# Reading a nanobody's interface with a bacterial cupin

The starting design is a nanobody modelled with all three of its binding loops, the CDRs, against a bacterial cupin type-2 domain-containing protein.

Starting nanobody: EVQLVESGGGVVQPGGSLRLSCAASGFTIKSYVMYWYRQAAGIERELIARIAPLGLTKYVDSVKGRFTISRDNSENTMYLQMNSLRAEDTGLYYCAAGLARYAPSDDIDYWGQGTLVTVSS

Target: MTKNHFPAAEAETVDAGGGLTRKVGAYNDNLMCVEVSFETGTVAALHSHPHEQITYVVSGRFEFTVGEATYTVGPGDSLYKEPNIVHGATCLEAGVLIDMFTPHREDFL

Computed backbone of the complex, before any changes:
């Protein structure tokens, strides 16, 4: 049976290291939605992974590195990150991102 | 002080079963990917099973269907149920923990000291 509804009240907050926390939202084998919370000044270190990723900014202000480019983003902005591109972020004002992955992140589950 | 302490190893006949436990102290396993490794004599330590924070498991082919990894976050303990044991399963079994970081990593933050499993007739 396909699970279509992932209530926020059932999502566990997980320590993601470095001052980040996450809550896994809706997912299946191919898609995954993850809420990630940042405190001001928190750095998501540069990294890469084979997953394609979209990041949507719910709140706060962030400086993202995606490949060789840098973007300052705020609420309503989004970023596309192709497979294996090096990326990272610095949180300028505390906030929340929604990260969407394909395929899902097995290490979050 | 952080510790991972394995228990439950022993001597068992081929076809037998053992259940290993890995008790964590000094940290909580809730946010960690937990791992079982084994090391046979003269061979490098090999990963055999892992379980992510929300319970997703992965196994190497040689143990699939025979071994079951599980976790109990409330008891801060991970388990390995080993069934249909073979002589090839003999070795030192280690638990390990790595924080489930935002950036993907199989880095190990903590290692146990190991528990010996001997499968012999």
């Amino acid at each position: 049976m396909t699970k279509n509804h992932f209530p926020a009240a059932e999502a566990e907050t997980v320590d993601a290291g470095g001052g980040l926390t996450r809550k896994v939202g809706a997912y299946n084998d191919n898609l995954m939605c993850v809420e990630v919370s940042f405190e001001t000044g928190t750095v998501a270190a540069l990294h890469s992974h084979p997953h394609e990723q979209i990041t949507y900014v719910v709140s706060g202000r962030f400086e993202f590195t995606v490949g060789e480019a840098t973007y300052t983003v705020g609420p309503g902005d989004s970023l596309y990150k192709e497979p294996n591109i090096v990326h990272g972020a610095t949180c300028l004002e505390a906030g929340v991102l929604i990260d969407m992955f394909t395929p899902h992140r097995e290490d979050f589950l | 002080e952080v510790q991972l302490v394995e228990s439950g190893g022993g001597v068992v006949q081929p076809g037998g079963s053992l259940r290993l436990s890995c008790a964590a102290s000094g940290f909580t396993i809730k946010s960690y990917v937990m791992y079982w490794y084994r090391q046979a004599a003269g061979i490098e330590r090999e990963l055999i099973a892992r379980i992510a924070p929300l319970g997703l498991t992965k196994y190497v082919d040689s143990v699939k269907g025979r071994f079951t990894i599980s976790r109990d976050n409330s008891e801060n303990t991970m388990y390995l149920q080993m069934n249909s044991l073979r002589a090839e399963d003999t070795g030192l079994y280690y638990c390990a923990a790595g924080l489930a970081r935002y950036a993907p990593s199989d880095d190990i933050d903590y290692w146990g000291q190991g528990t010996l499993v001997t499968v012999s007739s």

Numbering is sequential along each chain and follows no antibody scheme. CDR1 hydrogen-bonds to the backbone of target T13 and D15. CDR2 lies along the target's tail, E106 to L109, while CDR3 places Y102 among target L20, V36, H47 and D99. All structures and outcomes here are computed predictions, untested by experiment.

## 1. Positions 53 and 103

What happens with P to Y at position 53 plus A to S at position 103? The predicted loss is large. Originally, P53 grazes target R22, D107 and L109, and A103 rests on target H47. The variant has no reliable pose, so neither the bulky ring nor the new hydroxyl can be singled out.

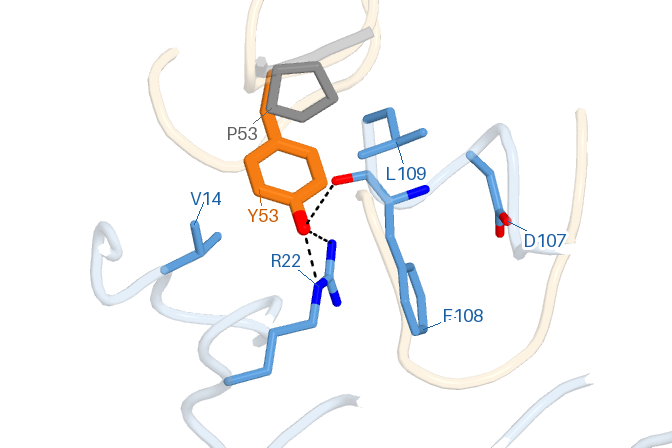
P to Y at position 53, old side chain gray and new orange, with target V14, R22 and D107 to L109 in blue. Each close-up shows one of several predicted models, with close polar atoms joined by dashes; some don't hold up in repeat predictions, and the text doesn't count them.

## 2. Position 101

Does R to K at position 101 matter? Computed binding hardly moves, and R101 stays. Both positive side chains only brush the target around A16, R22 and R105, which suggests little depends on arginine's particular tip.

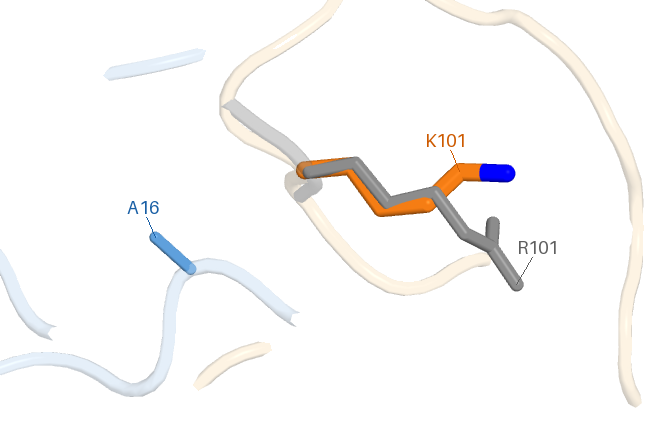
R to K at position 101, with target A16.

## 3. Position 54

How does L to D at position 54 fare? It is computed to be strongly unfavorable. L54 sits against target V24 and L109 and forms a backbone hydrogen bond with the latter. With aspartate, no convincing pose emerges, plausibly because a charge is costly to bury against hydrophobic side chains.

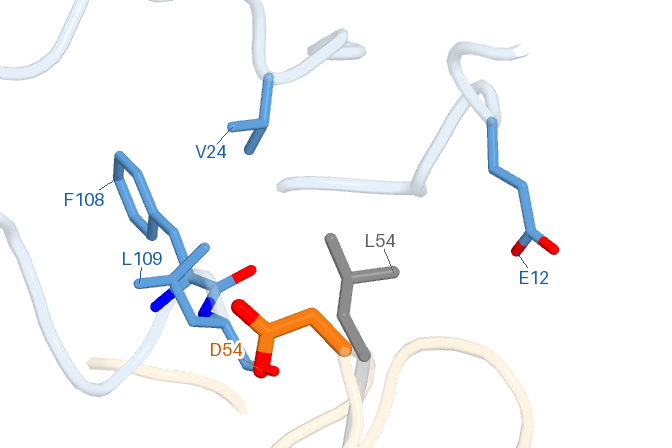
L to D at position 54, overlaid on the earlier pose, with target E12, V24, F108 and L109.

## 4. Position 52

What about A to V at position 52? Computed binding goes down sharply. Alanine fits against target D107 and L109, whereas the valine variant cannot be placed with confidence. A branched side chain probably needs more room than the target's tail leaves.

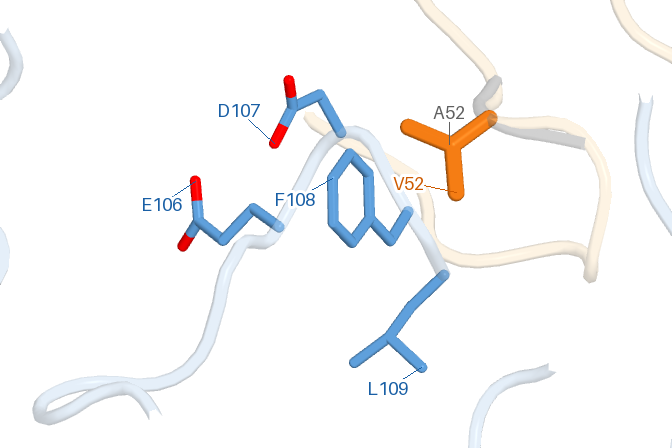
A to V at position 52, overlaid on the earlier pose, with target E106 to L109.

## 5. Positions 102 and 104

What follows from Y to Q at position 102 with P to V at position 104? The prediction is about level, and neither is kept. Glutamine gives up the ring's packing against target L20, A44 and H47, but reaches target F108 and preserves hydrogen bonds to target A16, D99 and R105. Valine loses proline's close fit to target H49 and R105. Those preserved bonds, with a new one from the backbone of binder R101 to target R105, may compensate.

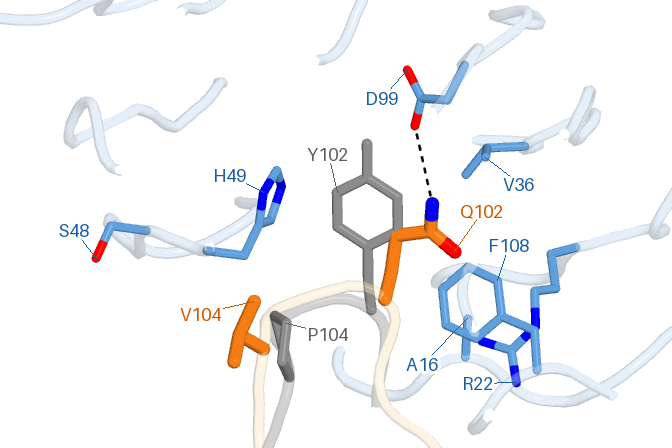
Y to Q at position 102 and P to V at position 104, with target residues including V36, H49, D99 and F108.

## 6. Position 54

What does L to F at position 54 do? The variant underperforms badly in silico. Leucine's fit against target V24 and L109 gives way to an uncertain pose. Being hydrophobic is apparently not enough, and a rigid ring may be the wrong shape.

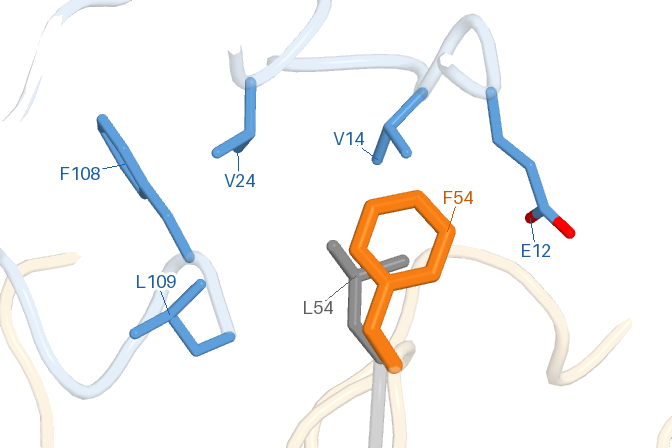
L to F at position 54, overlaid on the earlier pose, with target residues including V24, F108 and L109.

## 7. Position 103

Does A to P at position 103 make a difference? It is computed to be roughly neutral, so alanine remains. Proline keeps the contact with target H47 and adds target A45, while binder Y102 loses its hydrogen bond to target Q53. Such exchanges may cancel out.

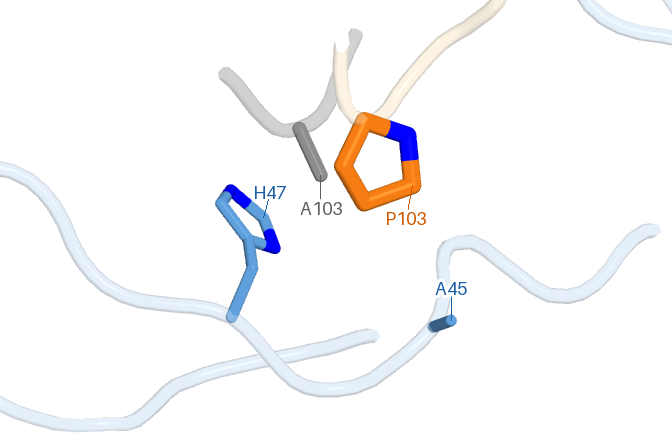
A to P at position 103, with target A45 and H47.

## 8. Position 54

Where does L to M at position 54 lead? It brings a predicted gain and becomes the best design so far. Methionine retains leucine's backbone bond and its packing against target V24 and L109, and extends to target Y27. A flexible, unbranched, nonpolar chain seems to follow this surface as aspartate and phenylalanine cannot. Elsewhere, binder V33 and L99 settle against target D107 and D15 respectively, though hydrogen bonds to target T13 and Q53 disappear.

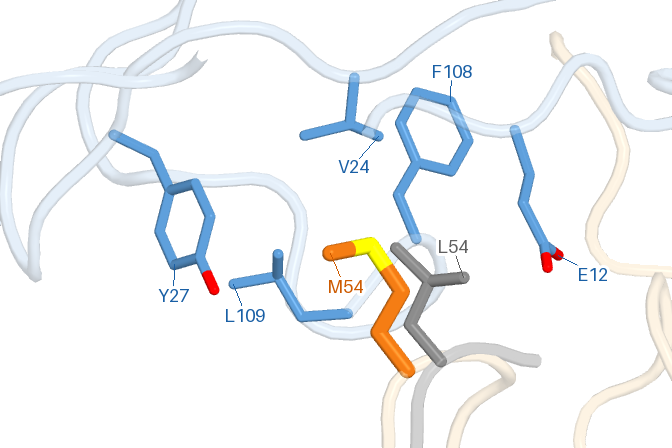
L to M at position 54, with target residues including V24, Y27 and L109.

## 9. Position 103

With M54 in place, what comes of A to V at position 103? Computed binding holds steady, and the mutation is left behind. Valine touches target A44 as well as H47, but binder Y102 loses its own contact with that histidine. The position seems to tolerate modest bulk without rewarding it.

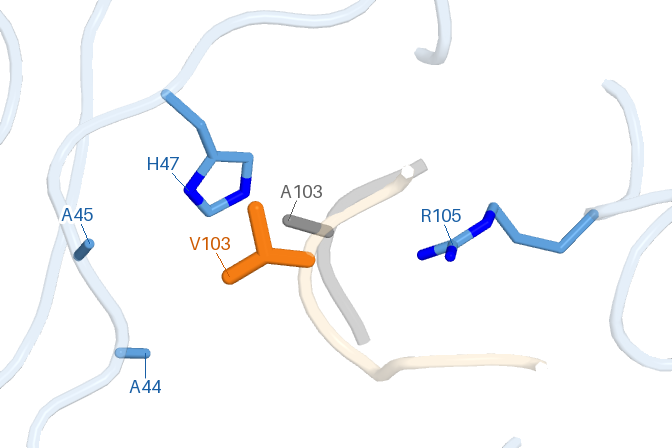
A to V at position 103, with target A44, A45, H47 and R105.

## 10. Position 33

How does the design respond to V to E at position 33? It is predicted to bind far more weakly. V33 leans on target D107, and the variant finds no dependable pose. Repulsion between neighboring carboxylates is a likely cause.

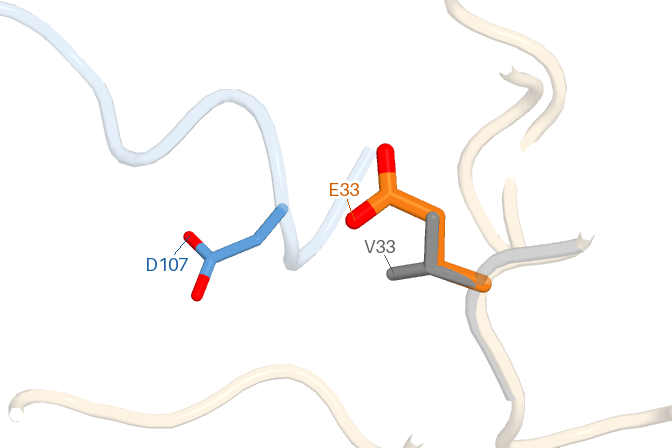
V to E at position 33, overlaid on the earlier pose, with target D107.

## 11. Positions 98 and 102

What of G to K at position 98 together with Y to R at position 102? This variant outperforms the best design so far in silico, and both mutations carry forward. Arginine keeps tyrosine's backbone bonds to target A16 and R105 and trades the ring's packing for a salt bridge to target D99, despite the positive target K81 nearby. Position 98 makes no lasting target contact before or after. The salt bridge is a tempting explanation, but the lysine could act indirectly through the loop's shape.

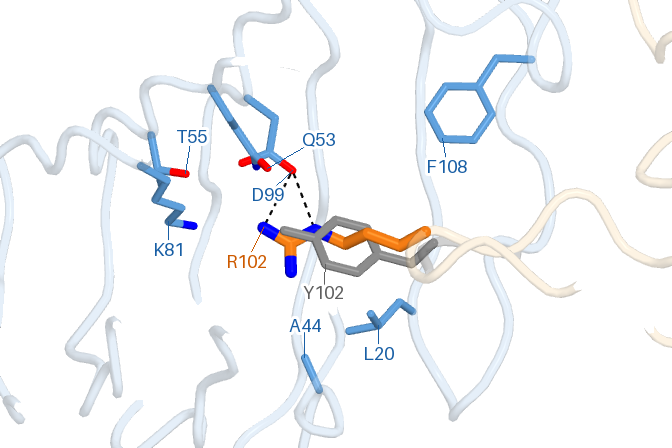
Y to R at position 102, with target residues including L20, Q53, K81 and D99.

## 12. Position 52

Which way does A to G at position 52 move things? Computed binding goes up, and glycine joins the best design so far. Alanine's packing against target D107 and L109 dwindles to a light touch on the leucine, so contacts alone do not explain the gain. Given the valine result, removing bulk may let CDR2 settle more comfortably.

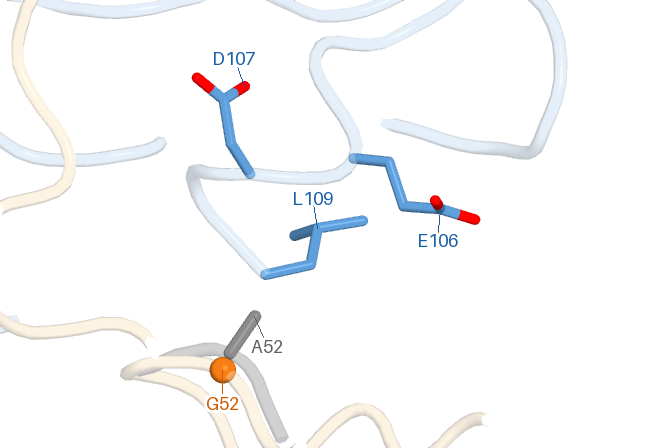
A to G at position 52, with target E106, D107 and L109.

## 13. Position 100

What is the effect of A to D at position 100? A large predicted loss follows. Alanine's backbone hydrogen-bonds to target R22. Aspartate forms no salt bridge in its place and holds no stable target contact, while binder R101 ends up near the like-charged target R22. Contacts with target T13, D15 and Y27 also suffer, suggesting a disturbance beyond CDR3.

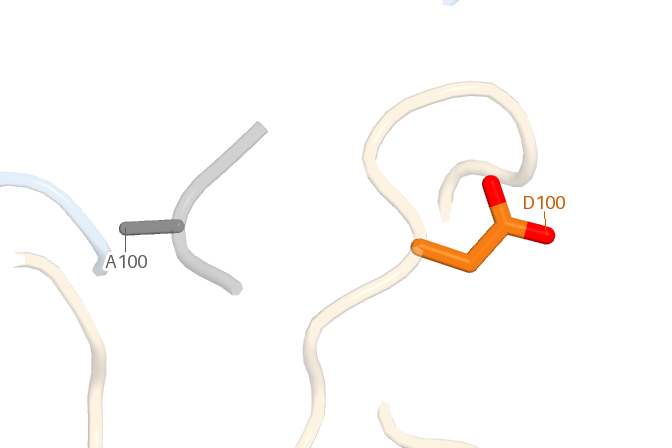
A to D at position 100, with the old binder overlaid on the new pose and no target residue near enough to draw.

## 14. Position 50

And R to H at position 50? It is computed to be highly unfavorable. R50 hydrogen-bonds to the backbone of target E106, and the variant lacks a trustworthy pose. Histidine, shorter and mostly neutral, probably neither reaches that backbone nor complements the acidic tail.

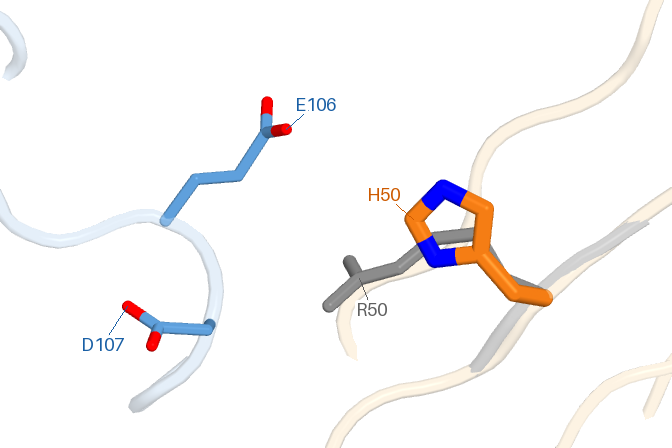
R to H at position 50, overlaid on the earlier pose, with target E106 and D107.

## 15. Positions 99 and 101

How do L to Y at position 99 and R to Y at position 101 fare together? Predicted binding falls steeply. Beforehand, L99 lies against target D15 and the backbone of R101 bonds to target R105. Afterwards, the binder's placement is unresolved. Either ring might crowd the loop, but their effects cannot be separated.

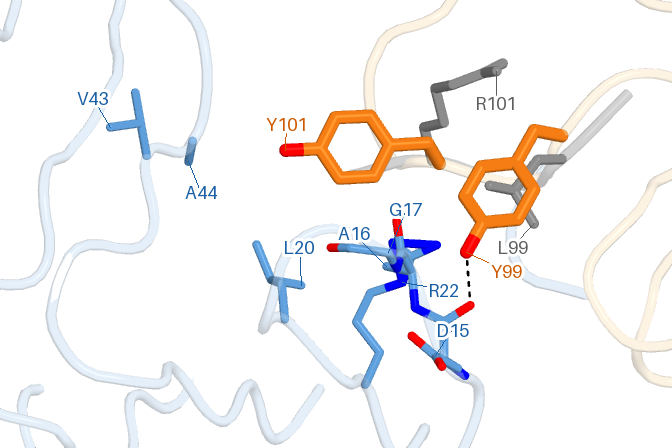
L to Y at position 99 and R to Y at position 101, with target residues including D15, A16, L20 and R22.

## 16. Positions 30 and 102

What if K to R at position 30 accompanies R to Y at position 102? The result is a near tie in silico, and neither is adopted. R30 keeps lysine's salt bridge to target E12 but loses its bond to target T13. Tyrosine swaps the salt bridge to target D99 for a hydrogen bond and regains its broad packing. This cautions against crediting R102 alone for the predicted gain of variant 11.

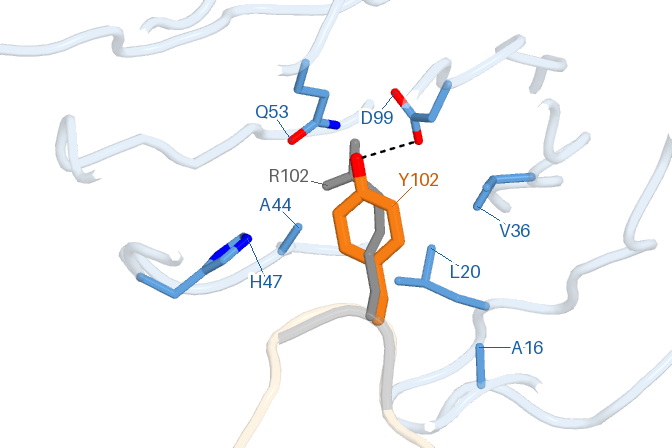
R to Y at position 102, with target residues including L20, V36, H47 and D99.

## 17. Positions 30 and 56

What do K to V at position 30 and L to V at position 56 bring? The variant is predicted to bind more weakly and is set aside. V30 loses lysine's links to target E12 and T13. V56 still holds target L109 but no longer reaches target E106, which gains contacts from binder R50 and K58. Either shortened side chain could be responsible.

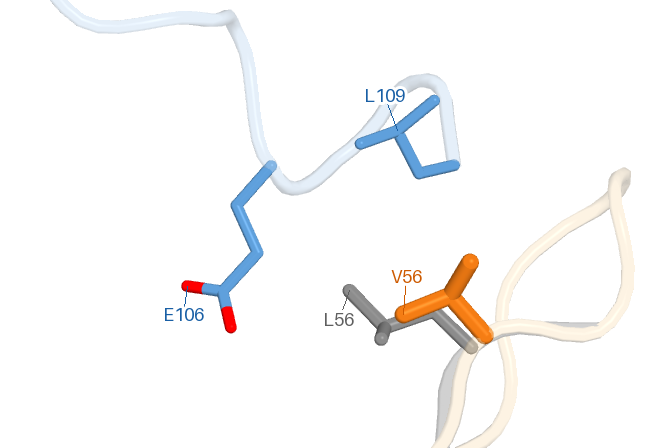
L to V at position 56, with target E106 and L109.

## What this target wants

The best design overall is variant 12, predicted to bind much more tightly than the start. It carries A to G at position 52, L to M at position 54, G to K at position 98 and Y to R at position 102.

Final nanobody: EVQLVESGGGVVQPGGSLRLSCAASGFTIKSYVMYWYRQAAGIERELIARIGPMGLTKYVDSVKGRFTISRDNSENTMYLQMNSLRAEDTGLYYCAAKLARRAPSDDIDYWGQGTLVTVSS

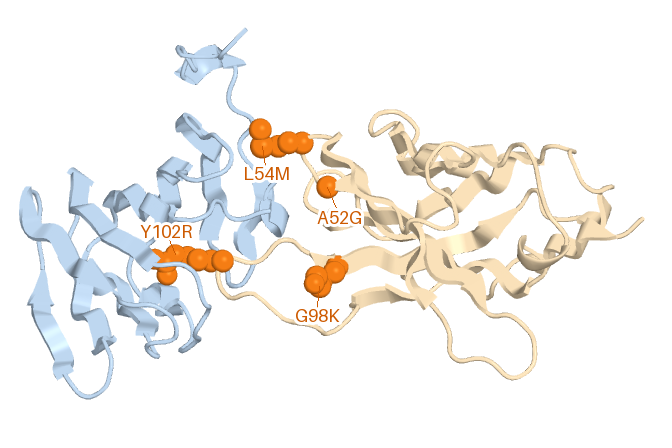
The final complex, target pale blue and binder pale orange, with side chains that differ from the start as orange spheres.

The predictions favor a CDR2 that hugs the target's tail, with binder positions 54 to 56 bonding backbone to backbone with target L109. They prefer glycine at 52, flexible, nonpolar methionine at 54, and long, positive arginine at 50. The best design also keeps L56 against target E106 and a positive side chain at 30 facing target E12.

In CDR3, the predictions favor preserving backbone bonds from positions 100 to 102 and offering target D99 a hydrogen-bond donor at 102, where arginine paired with K98 does well. Position 103 accepts alanine, proline or valine. They disfavor acidic side chains at binder positions 33, 54 and 100, added bulk at 52, phenylalanine at 54, and paired tyrosines at 99 and 101.